The starting design is a 112-residue nanobody modelled against a Tat pathway signal sequence domain protein from Roseovarius nanhaiticus, with its CDR2 lying along a target loop and across neighbouring strands.

Target sequence: MKSRYSFLFFAGALTLLSSLPAWAEEEVRAHLLIELNAAESQQDGCKLSFLALNGHPVGIAQAVFETVIFDAAGQVDRLTLLDFSDLPAARPRVRQFMIADMQCGDIGRILFNGVSTCQSPRLGDDACEAGLVLESKTDIEVTG

Starting binder sequence: EVQLVESGGGLVQAGGSLRLSCVASGIDISDSILAWYRQPPGNERDWVATIYRKVLIYADSVKGRFTVSRDNAKNTLYLQMNSLEPEDTATYYCWDYQNDIWGQGTLVTVSS

Backbone model:
């Protein structure tokens, strides 16, 4: 009755379930990276610093995104346009935006809701959407 | 003092492979924005690939043939080049964006 054949098999299965998923260590390929690199509360708002890396073969002359700011309770606080300006090929850029009348801790998530303007005369129509990767180094989630 | 030193260049036949190394000192490459560039003879320096944390960005001309990786314990950036073509002949440089530092380059010659 205290034989090996029931308990030993279940222990082996549980060990396999504790393995880390392979995708958790998988590298992410992008044509355009936008990362919320820092968020700093100031007296009258939250200053957001974004890092942008354009991996297209030529520059984007202007990239403007419609974004939605969600508060910490998950409610829409506001819609705003984030103008990343020109994004040269292969060269990183930092763009900063002030979200007025809101501390950074009050922001739960920033949704990149769509492309408002993408001026890329030597690229395809979808240059600001193709291979877009959104990241955050902060507690504020960034999604698209 | 930040320094980048490339190595691993040489002569290779078309269709061959090479792995380039870029050893960094004075920076921690694990959170650096690092890139490979190449300069074909008599031409401007061309961007090849960028690595930043888990994100990889490749120029279209090398996508699927070249792979960037790094070994944080050795503070070394790698460029694995497969299916080499004569058009890949160039001096290859690594570049650190944050410090605007280039290595001295390593020459790759792909013969037909």
């Amino acid at each position: 009755m205290k034989s090996r054949y029931s308990f030993l098999f279940f222990a082996g299965a549980l060990t396999l379930l504790s393995s880390l998923p392979a995708w958790a260590e998988e590298e992410v390929r992008a044509h355009l990276l936008i990362e919320l690199n820092a968020a700093e509360s100031q007296q009258d708002g939250c200053k957001l610093s974004f890092l942008a890396l354009n991996g297209h073969p030529v520059g984007i002359a202007q990239a403007v995104f419609e974004t939605v700011i969600f508060d910490a309770a998950g409610q829409v606080d506001r819609l705003t346009l984030l103008d990343f300006s020109d994004l040269p090929a292969a060269r990183p850029r930092v763009r900063q935006f002030m979200i007025a009348d809101m501390q950074c801790g009050d922001i739960g998530r920033i949704l990149f809701n769509g492309v408002s303007t993408c001026q890329s005369p030597r690229l395809g129509d979808d240059a600001c959407e193709a291979g877009l990767v959104l990241e955050s180094k902060t507690d504020i989630e960034v999604t698209g | 003092e930040v320094q980048l030193v490339e190595s691993g260049g040489g002569l290779v036949q078309a269709g061959g492979s090479l792995r380039l190394s870029c050893v960094a000192s004075g920076i921690d490459i694990s959170d650096s924005i690092l890139a490979w560039y190449r300069q074909p003879p008599g031409n401007e320096r061309d961007w090849v690939a960028t690595i930043y944390r888990k994100v990889l960005i490749y120029a279209d001309s090398v996508k699927g043939r070249f792979t960037v990786s790094r070994d944080n314990a050795k503070n070394t950036l790698y460029l694995q080049m497969n299916s080499l073509e004569p058009e890949d002949t160039a001096t290859y440089y690594c570049w650190d964006y944050q410090n605007d530092i280039w290595g001295q380059g390593t020459l790759v010659t792909v013969s037909s």

All structures and binding effects described here are computed, not measured. Numbering is sequential along each chain and follows no antibody scheme.

In CDR2, binder K54 and L56 form backbone hydrogen bonds with the target loop at V28 and A30. Binder Y52, V55 and I57 cover a hydrophobic patch around target L33, L51 and L53, and Y52 also hydrogen-bonds to target E35. Salt bridges join binder D31, R53 and K54 to target K137, E35 and E135, respectively. Binder I33 and Y97 meet target P92, while framework W47 rests against target G55 and A90.

## Design 1: Y58S

The CDR2 swap Y58S is predicted to weaken binding. Tyrosine lies against target R29, which serine only grazes. The lost ring contact probably outweighs new polar contacts elsewhere, including those to target E25.

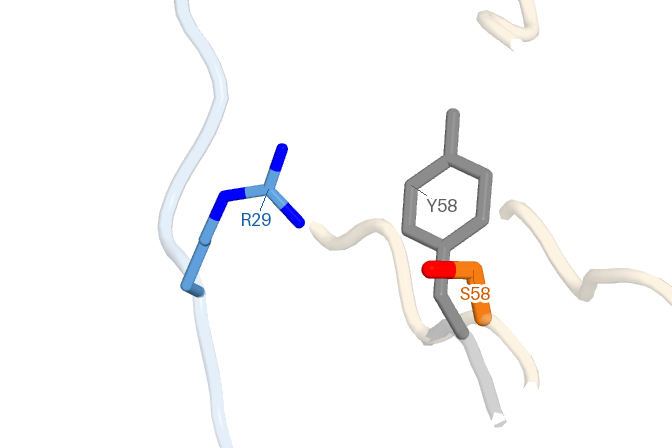
Y58S beside target R29, with the old side chain gray, the new one orange and target residues blue. Throughout, dashed lines are the polar contacts of just the one model drawn; some don't hold up in repeat predictions, and the text doesn't count them.

## Design 2: I33L, L56I, I57L

Together, I33L in CDR1 and L56I and I57L in CDR2 leave predicted binding about the same. Binder position 33 loses target L51, position 57 gains target H31, and position 56 keeps its backbone bonds. These similar side chains appear to trade contacts evenly, and the start remains the working design.

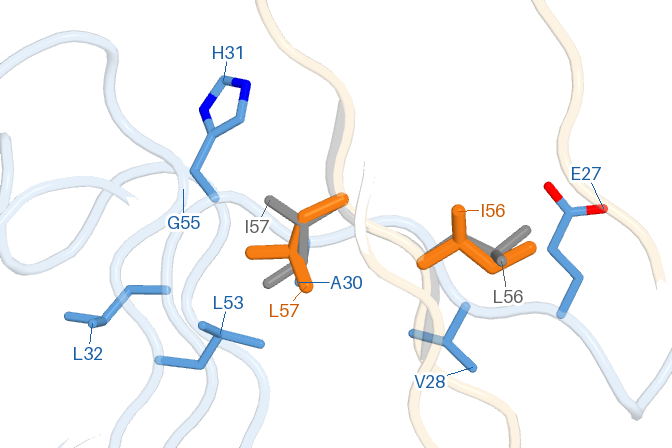
I57L and L56I with target E27, V28, A30, H31 and L53.

## Design 3: Y52F

Binding is predicted to weaken sharply with Y52F in CDR2. The model no longer places the binder reliably. Phenylalanine keeps the ring but lacks the hydroxyl, which suggests that the hydrogen bond to target E35 matters: a carboxylate is costly to cover without a polar partner.

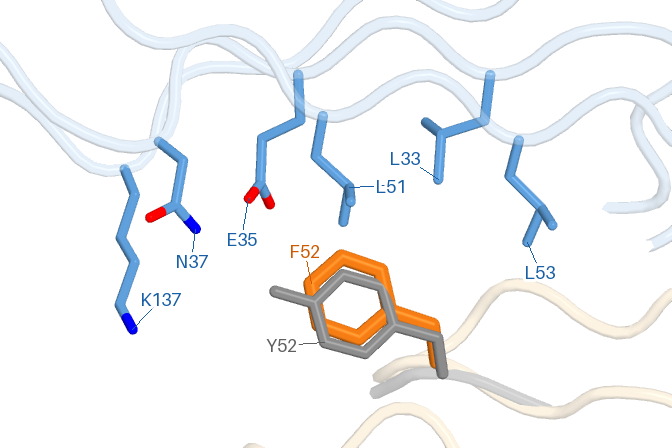
Y52F among target L33, E35, L51 and L53.

## Design 4: Y52F, Y58L, Y97N

Combining Y52F with Y58L and the CDR3 swap Y97N is also predicted to weaken binding greatly. No dependable pose emerges. The rings that met target R29 and P92 are gone, but Y52F alone does similar damage, so their contribution is unclear.

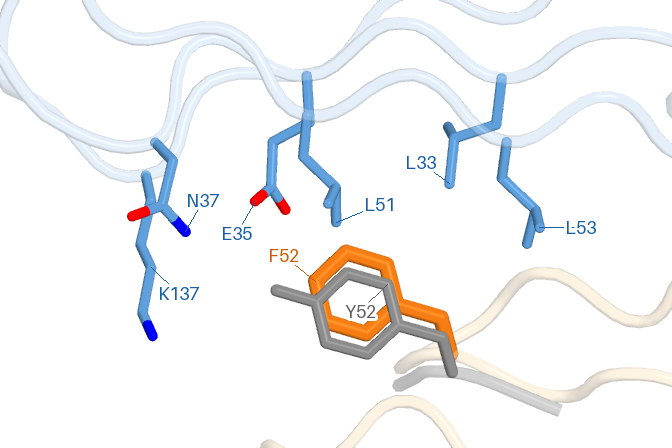
Y52F in this combination, with target L33, E35, L51 and L53.

## Design 5: D31Y, K54R, I57V

D31Y in CDR1, with K54R and I57V in CDR2, is predicted to weaken binding substantially. Tyrosine gives up the salt bridge to target K137 and finds no lasting partner. Binder R54 still pairs with target E135, and V57 keeps the same neighbours, so the lost acid is the likeliest cause, though it is not isolated.

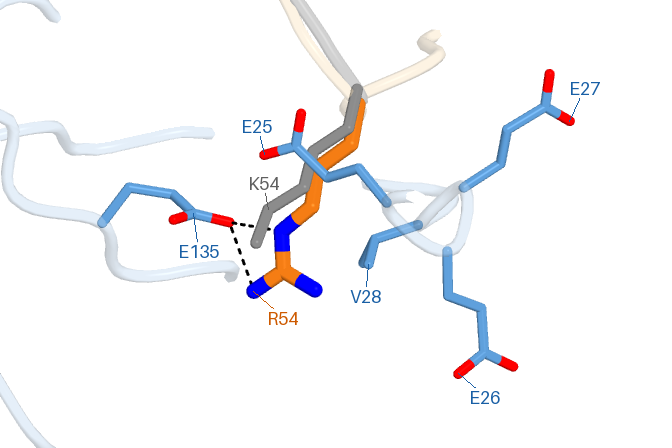
K54R near target E25, V28 and E135.

## Design 6: Y52N, Y97F, Q98W

Y52N in CDR2, with Y97F and Q98W in CDR3, is predicted to strengthen binding. Asparagine covers less of the hydrophobic patch but keeps the hydrogen bond to target E35. Set beside Y52F, this suggests that the polar group matters more than the ring.

Binder F97 stays against target P92, now joined by binder W95, and W98 brushes target N37 and V94, where glutamine had no stable contact. Binder R53 also gains a salt bridge to target E135. No single swap can take the credit, and all three enter the working design.

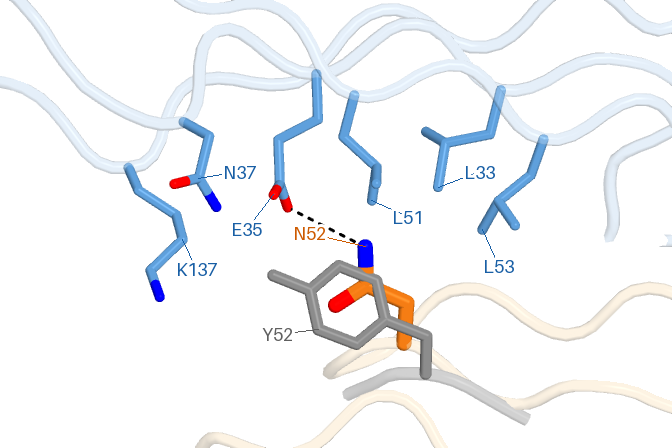
Y52N with target L33, E35, L51 and L53.

## Design 7: T50N, R53A, L56K

The CDR2 swaps T50N, R53A and L56K are predicted to weaken binding severely. The binder's placement becomes uncertain. Alanine cannot replace arginine's salt bridges to target E35 and E135, a plausible cause, although the other swaps may disturb contacts with target L53 and the loop around V28.

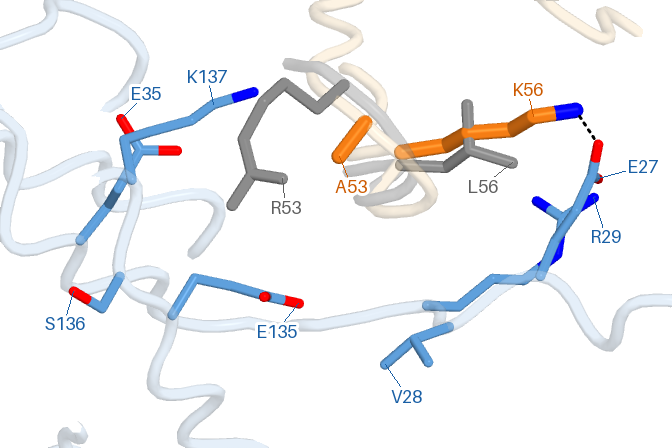
L56K and R53A with target E27, V28, E35, E135 and K137.

## Design 8: I33L

On its own, I33L is predicted to strengthen binding. In the working design, isoleucine reaches only target L51, while leucine spans target L51 and P92, apparently fitting this nonpolar surface better. The same swap lost target L51 in design 2, so its fit seems to depend on its surroundings. It is carried forward.

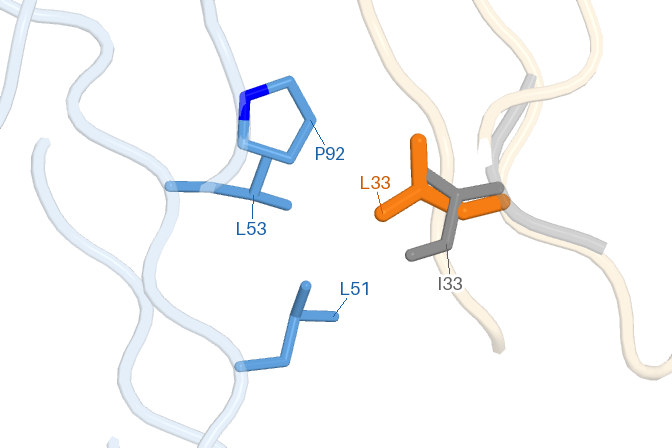
I33L beside target L51, L53 and P92.

## Design 9: K54R, I57L, Y58S

With K54R, I57L and Y58S in CDR2, binding is predicted to strengthen. Arginine preserves the backbone bond to target V28 and the salt bridge to E135. Leucine trades target G55 for H31 and L33, and binder V55 gains target V133. Better hydrophobic packing may offset serine's sparse contact with target R29. All three swaps join the working design, although Y58S was unfavourable alone and may simply be tolerated here.

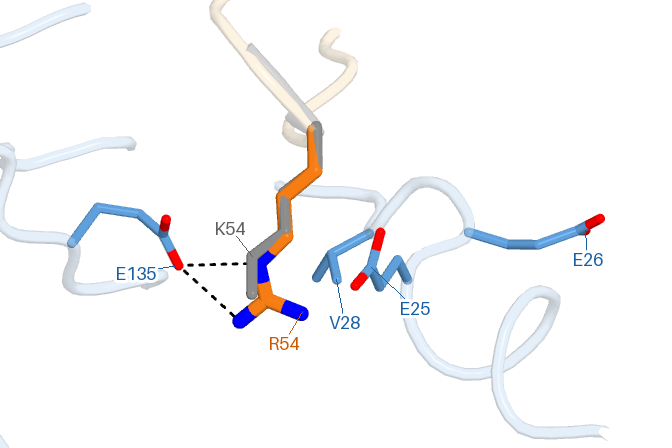
K54R with target E25, E26, V28 and E135.

## Design 10: N52Y, R53G, L57F

N52Y, R53G and L57F, all in CDR2, are predicted to weaken binding markedly. Tyrosine still hydrogen-bonds to target E35, and phenylalanine keeps leucine's partners. Glycine, however, loses the salt bridges to target E35 and E135, the hydrogen bond to the S136 backbone and the contact with K137. That makes R53G the leading suspect.

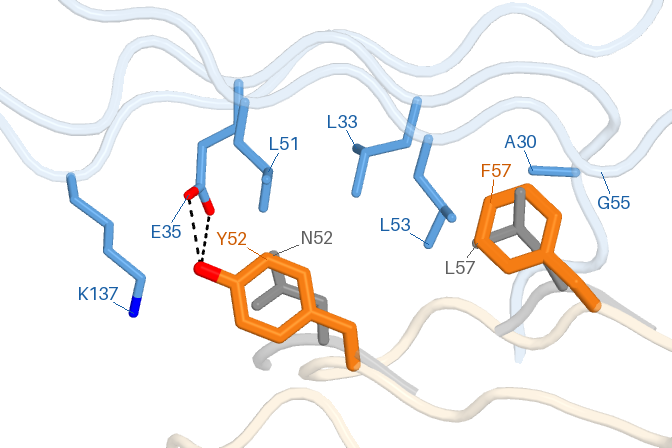
L57F and N52Y among target A30, L33, E35, L51 and L53.

## Design 11: R54N, V55M, W98Q

A large weakening of binding is predicted for R54N and V55M in CDR2 with W98Q in CDR3. The swaps remove the charge facing target E135, lengthen the side chain against target L33 and V133, and take away the ring beside target N37 and V94. Without a trustworthy pose, their effects cannot be traced.

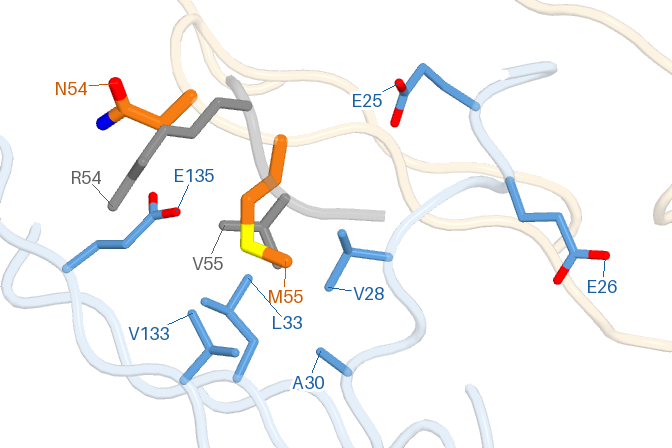
R54N and V55M with target V28, L33, V133 and E135.

## Design 12: V55I, L56I, S58R

Swapping in V55I, L56I and S58R along CDR2 is predicted to weaken binding. Both isoleucines add contacts with the target loop, and the backbone bonds hold. Binder R58, though, puts a positive charge close to target R29, and repulsion may outweigh the extra packing.

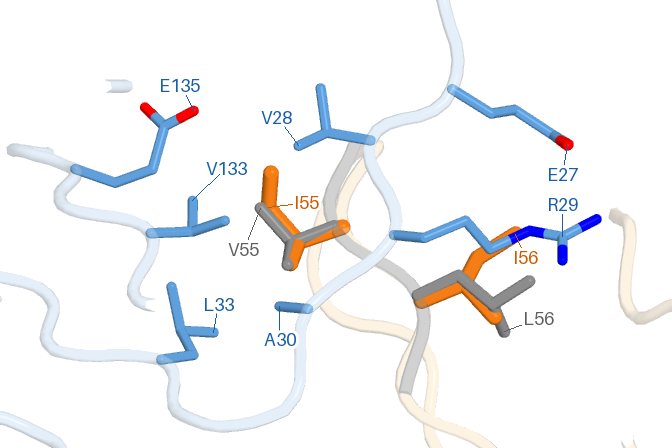
V55I and L56I with target E27, V28, R29, L33 and V133.

## Design 13: R53Y, L56F, L57F

The aromatic CDR2 swaps R53Y, L56F and L57F are predicted to weaken binding greatly. Tyrosine keeps the hydrogen bond to target S136 but cannot form arginine's salt bridges. The binder also shifts: its F56 backbone pairs with target E26 and V28 instead of V28 and A30, and binder R54 loses its backbone bond. Lost charge and altered pairing could both contribute.

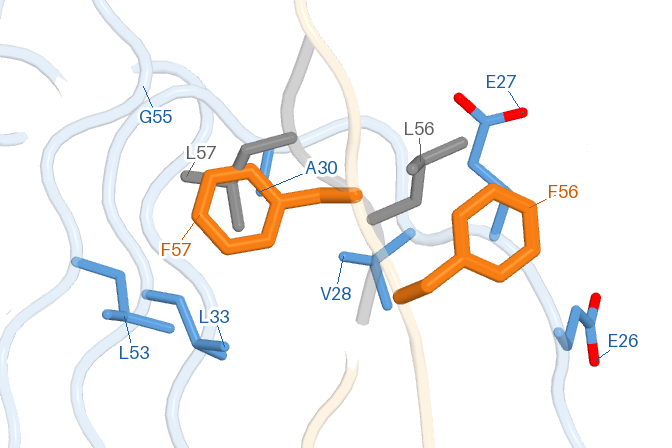
L57F and L56F with target E26, E27, V28, L33 and L53.

## Design 14: L56F

Taken alone, L56F is predicted to weaken binding. The backbone bonds to target V28 and A30 survive, and phenylalanine adds contact with target V28 and R29. Binder R53 loses touch with target K137, but the contacts do not clearly explain the result.

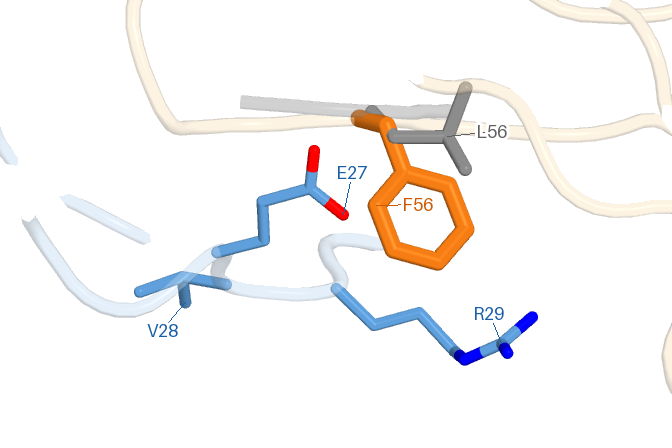
L56F beside target E27, V28 and R29.

## Design 15: D31P, R54P, L57Q

Binding is predicted to weaken steeply with D31P in CDR1 and R54P and L57Q in CDR2. The prolines remove salt bridges to target K137 and E135, and the unchanged binder R53 loses its own as well. Glutamine hydrogen-bonds to the backbone of target L53 but leaves target H31 and L33. The broken charge network probably explains much of the loss.

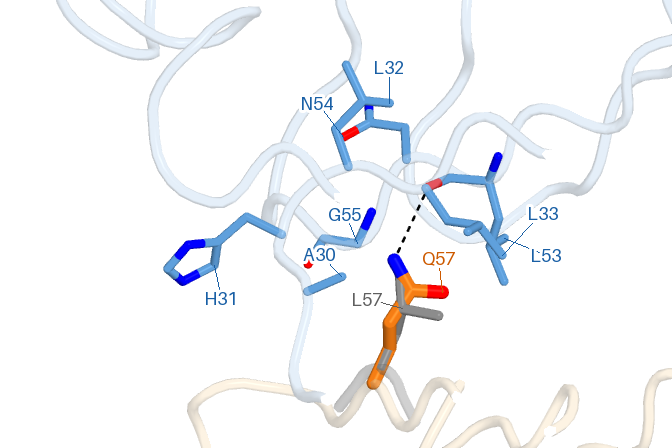
L57Q among target A30, H31, L33 and L53.

## Design 16: D31S, R53A, F97Y

D31S, R53A and F97Y, one in each CDR, are predicted to weaken binding heavily. Serine only skims target K137, alanine loses target E35 and E135, and tyrosine keeps target P92 but leaves L51 and V94. Missing salt bridges again seem important, with reduced CDR3 packing a possible added cost.

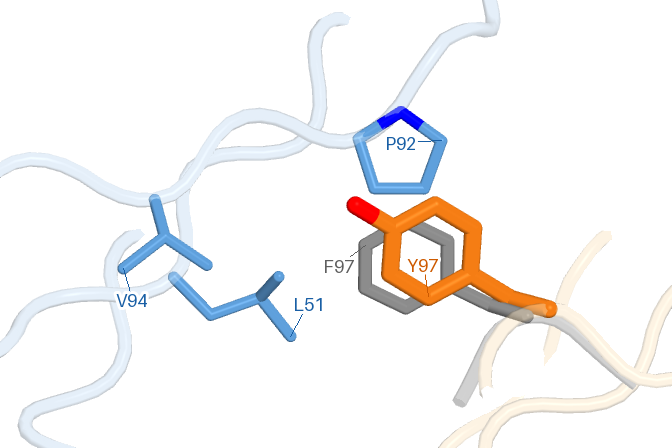
F97Y with target L51, P92 and V94.

## Design 17: D31L, I51V, V55G

For D31L in CDR1 with I51V and V55G in CDR2, the prediction is much weaker binding. The model finds no convincing arrangement of the complex. Leucine cannot form a salt bridge with target K137, and glycine removes the side chain against target L33, V133 and E135. Binder I51 had no lasting target contact, so its swap may act only indirectly.

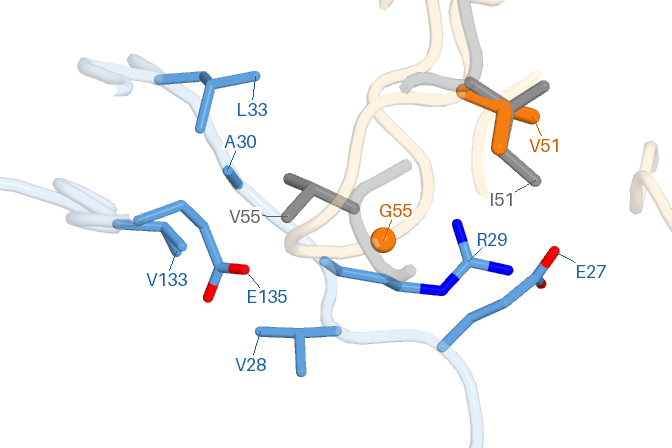
V55G and I51V overlaid on the working design's pose, with target V28, L33, V133 and E135.

## The final design and what the target favours

Design 9 is the best overall and is predicted to bind far more strongly than the start, with a confidently modelled interface. It carries I33L, Y52N, K54R, I57L, Y58S, Y97F and Q98W.

Final binder sequence: EVQLVESGGGLVQAGGSLRLSCVASGIDISDSLLAWYRQPPGNERDWVATINRRVLLSADSVKGRFTVSRDNAKNTLYLQMNSLEPEDTATYYCWDFWNDIWGQGTLVTVSS

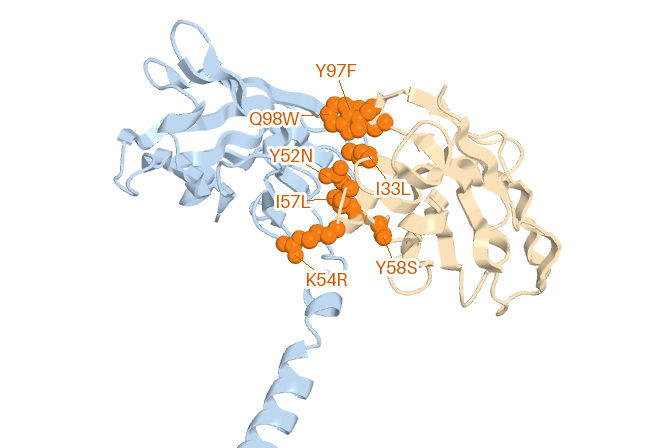
The final complex, with the target pale blue, the binder pale orange and side chains that differ from the start as orange spheres.

The predictions favour a CDR2 whose backbone at positions 54 and 56 pairs with target V28 and A30, supported by complementary charges: binder D31 for target K137, R53 for target E35 and E135, and arginine or lysine at 54 for target E135. The evidence for these charges comes from combined swaps. At binder position 52, they favour a hydrogen-bond donor for target E35, either asparagine or tyrosine.

Around this polar core, they favour aliphatic side chains: binder V55 against target L33 and V133, binder L57 against target A30, H31, L33 and L53, and binder L33 against target L51 and P92. The binder's aromatic W47, W95, F97 and W98 cover the surface around target A90, P92 and V94.

The predictions argue against phenylalanine at binder position 52 or 56. With less certainty about each individual swap, they also argue against neutralising 31, 53 or 54, stripping the side chain from 55, or placing a positive charge at 58 beside target R29.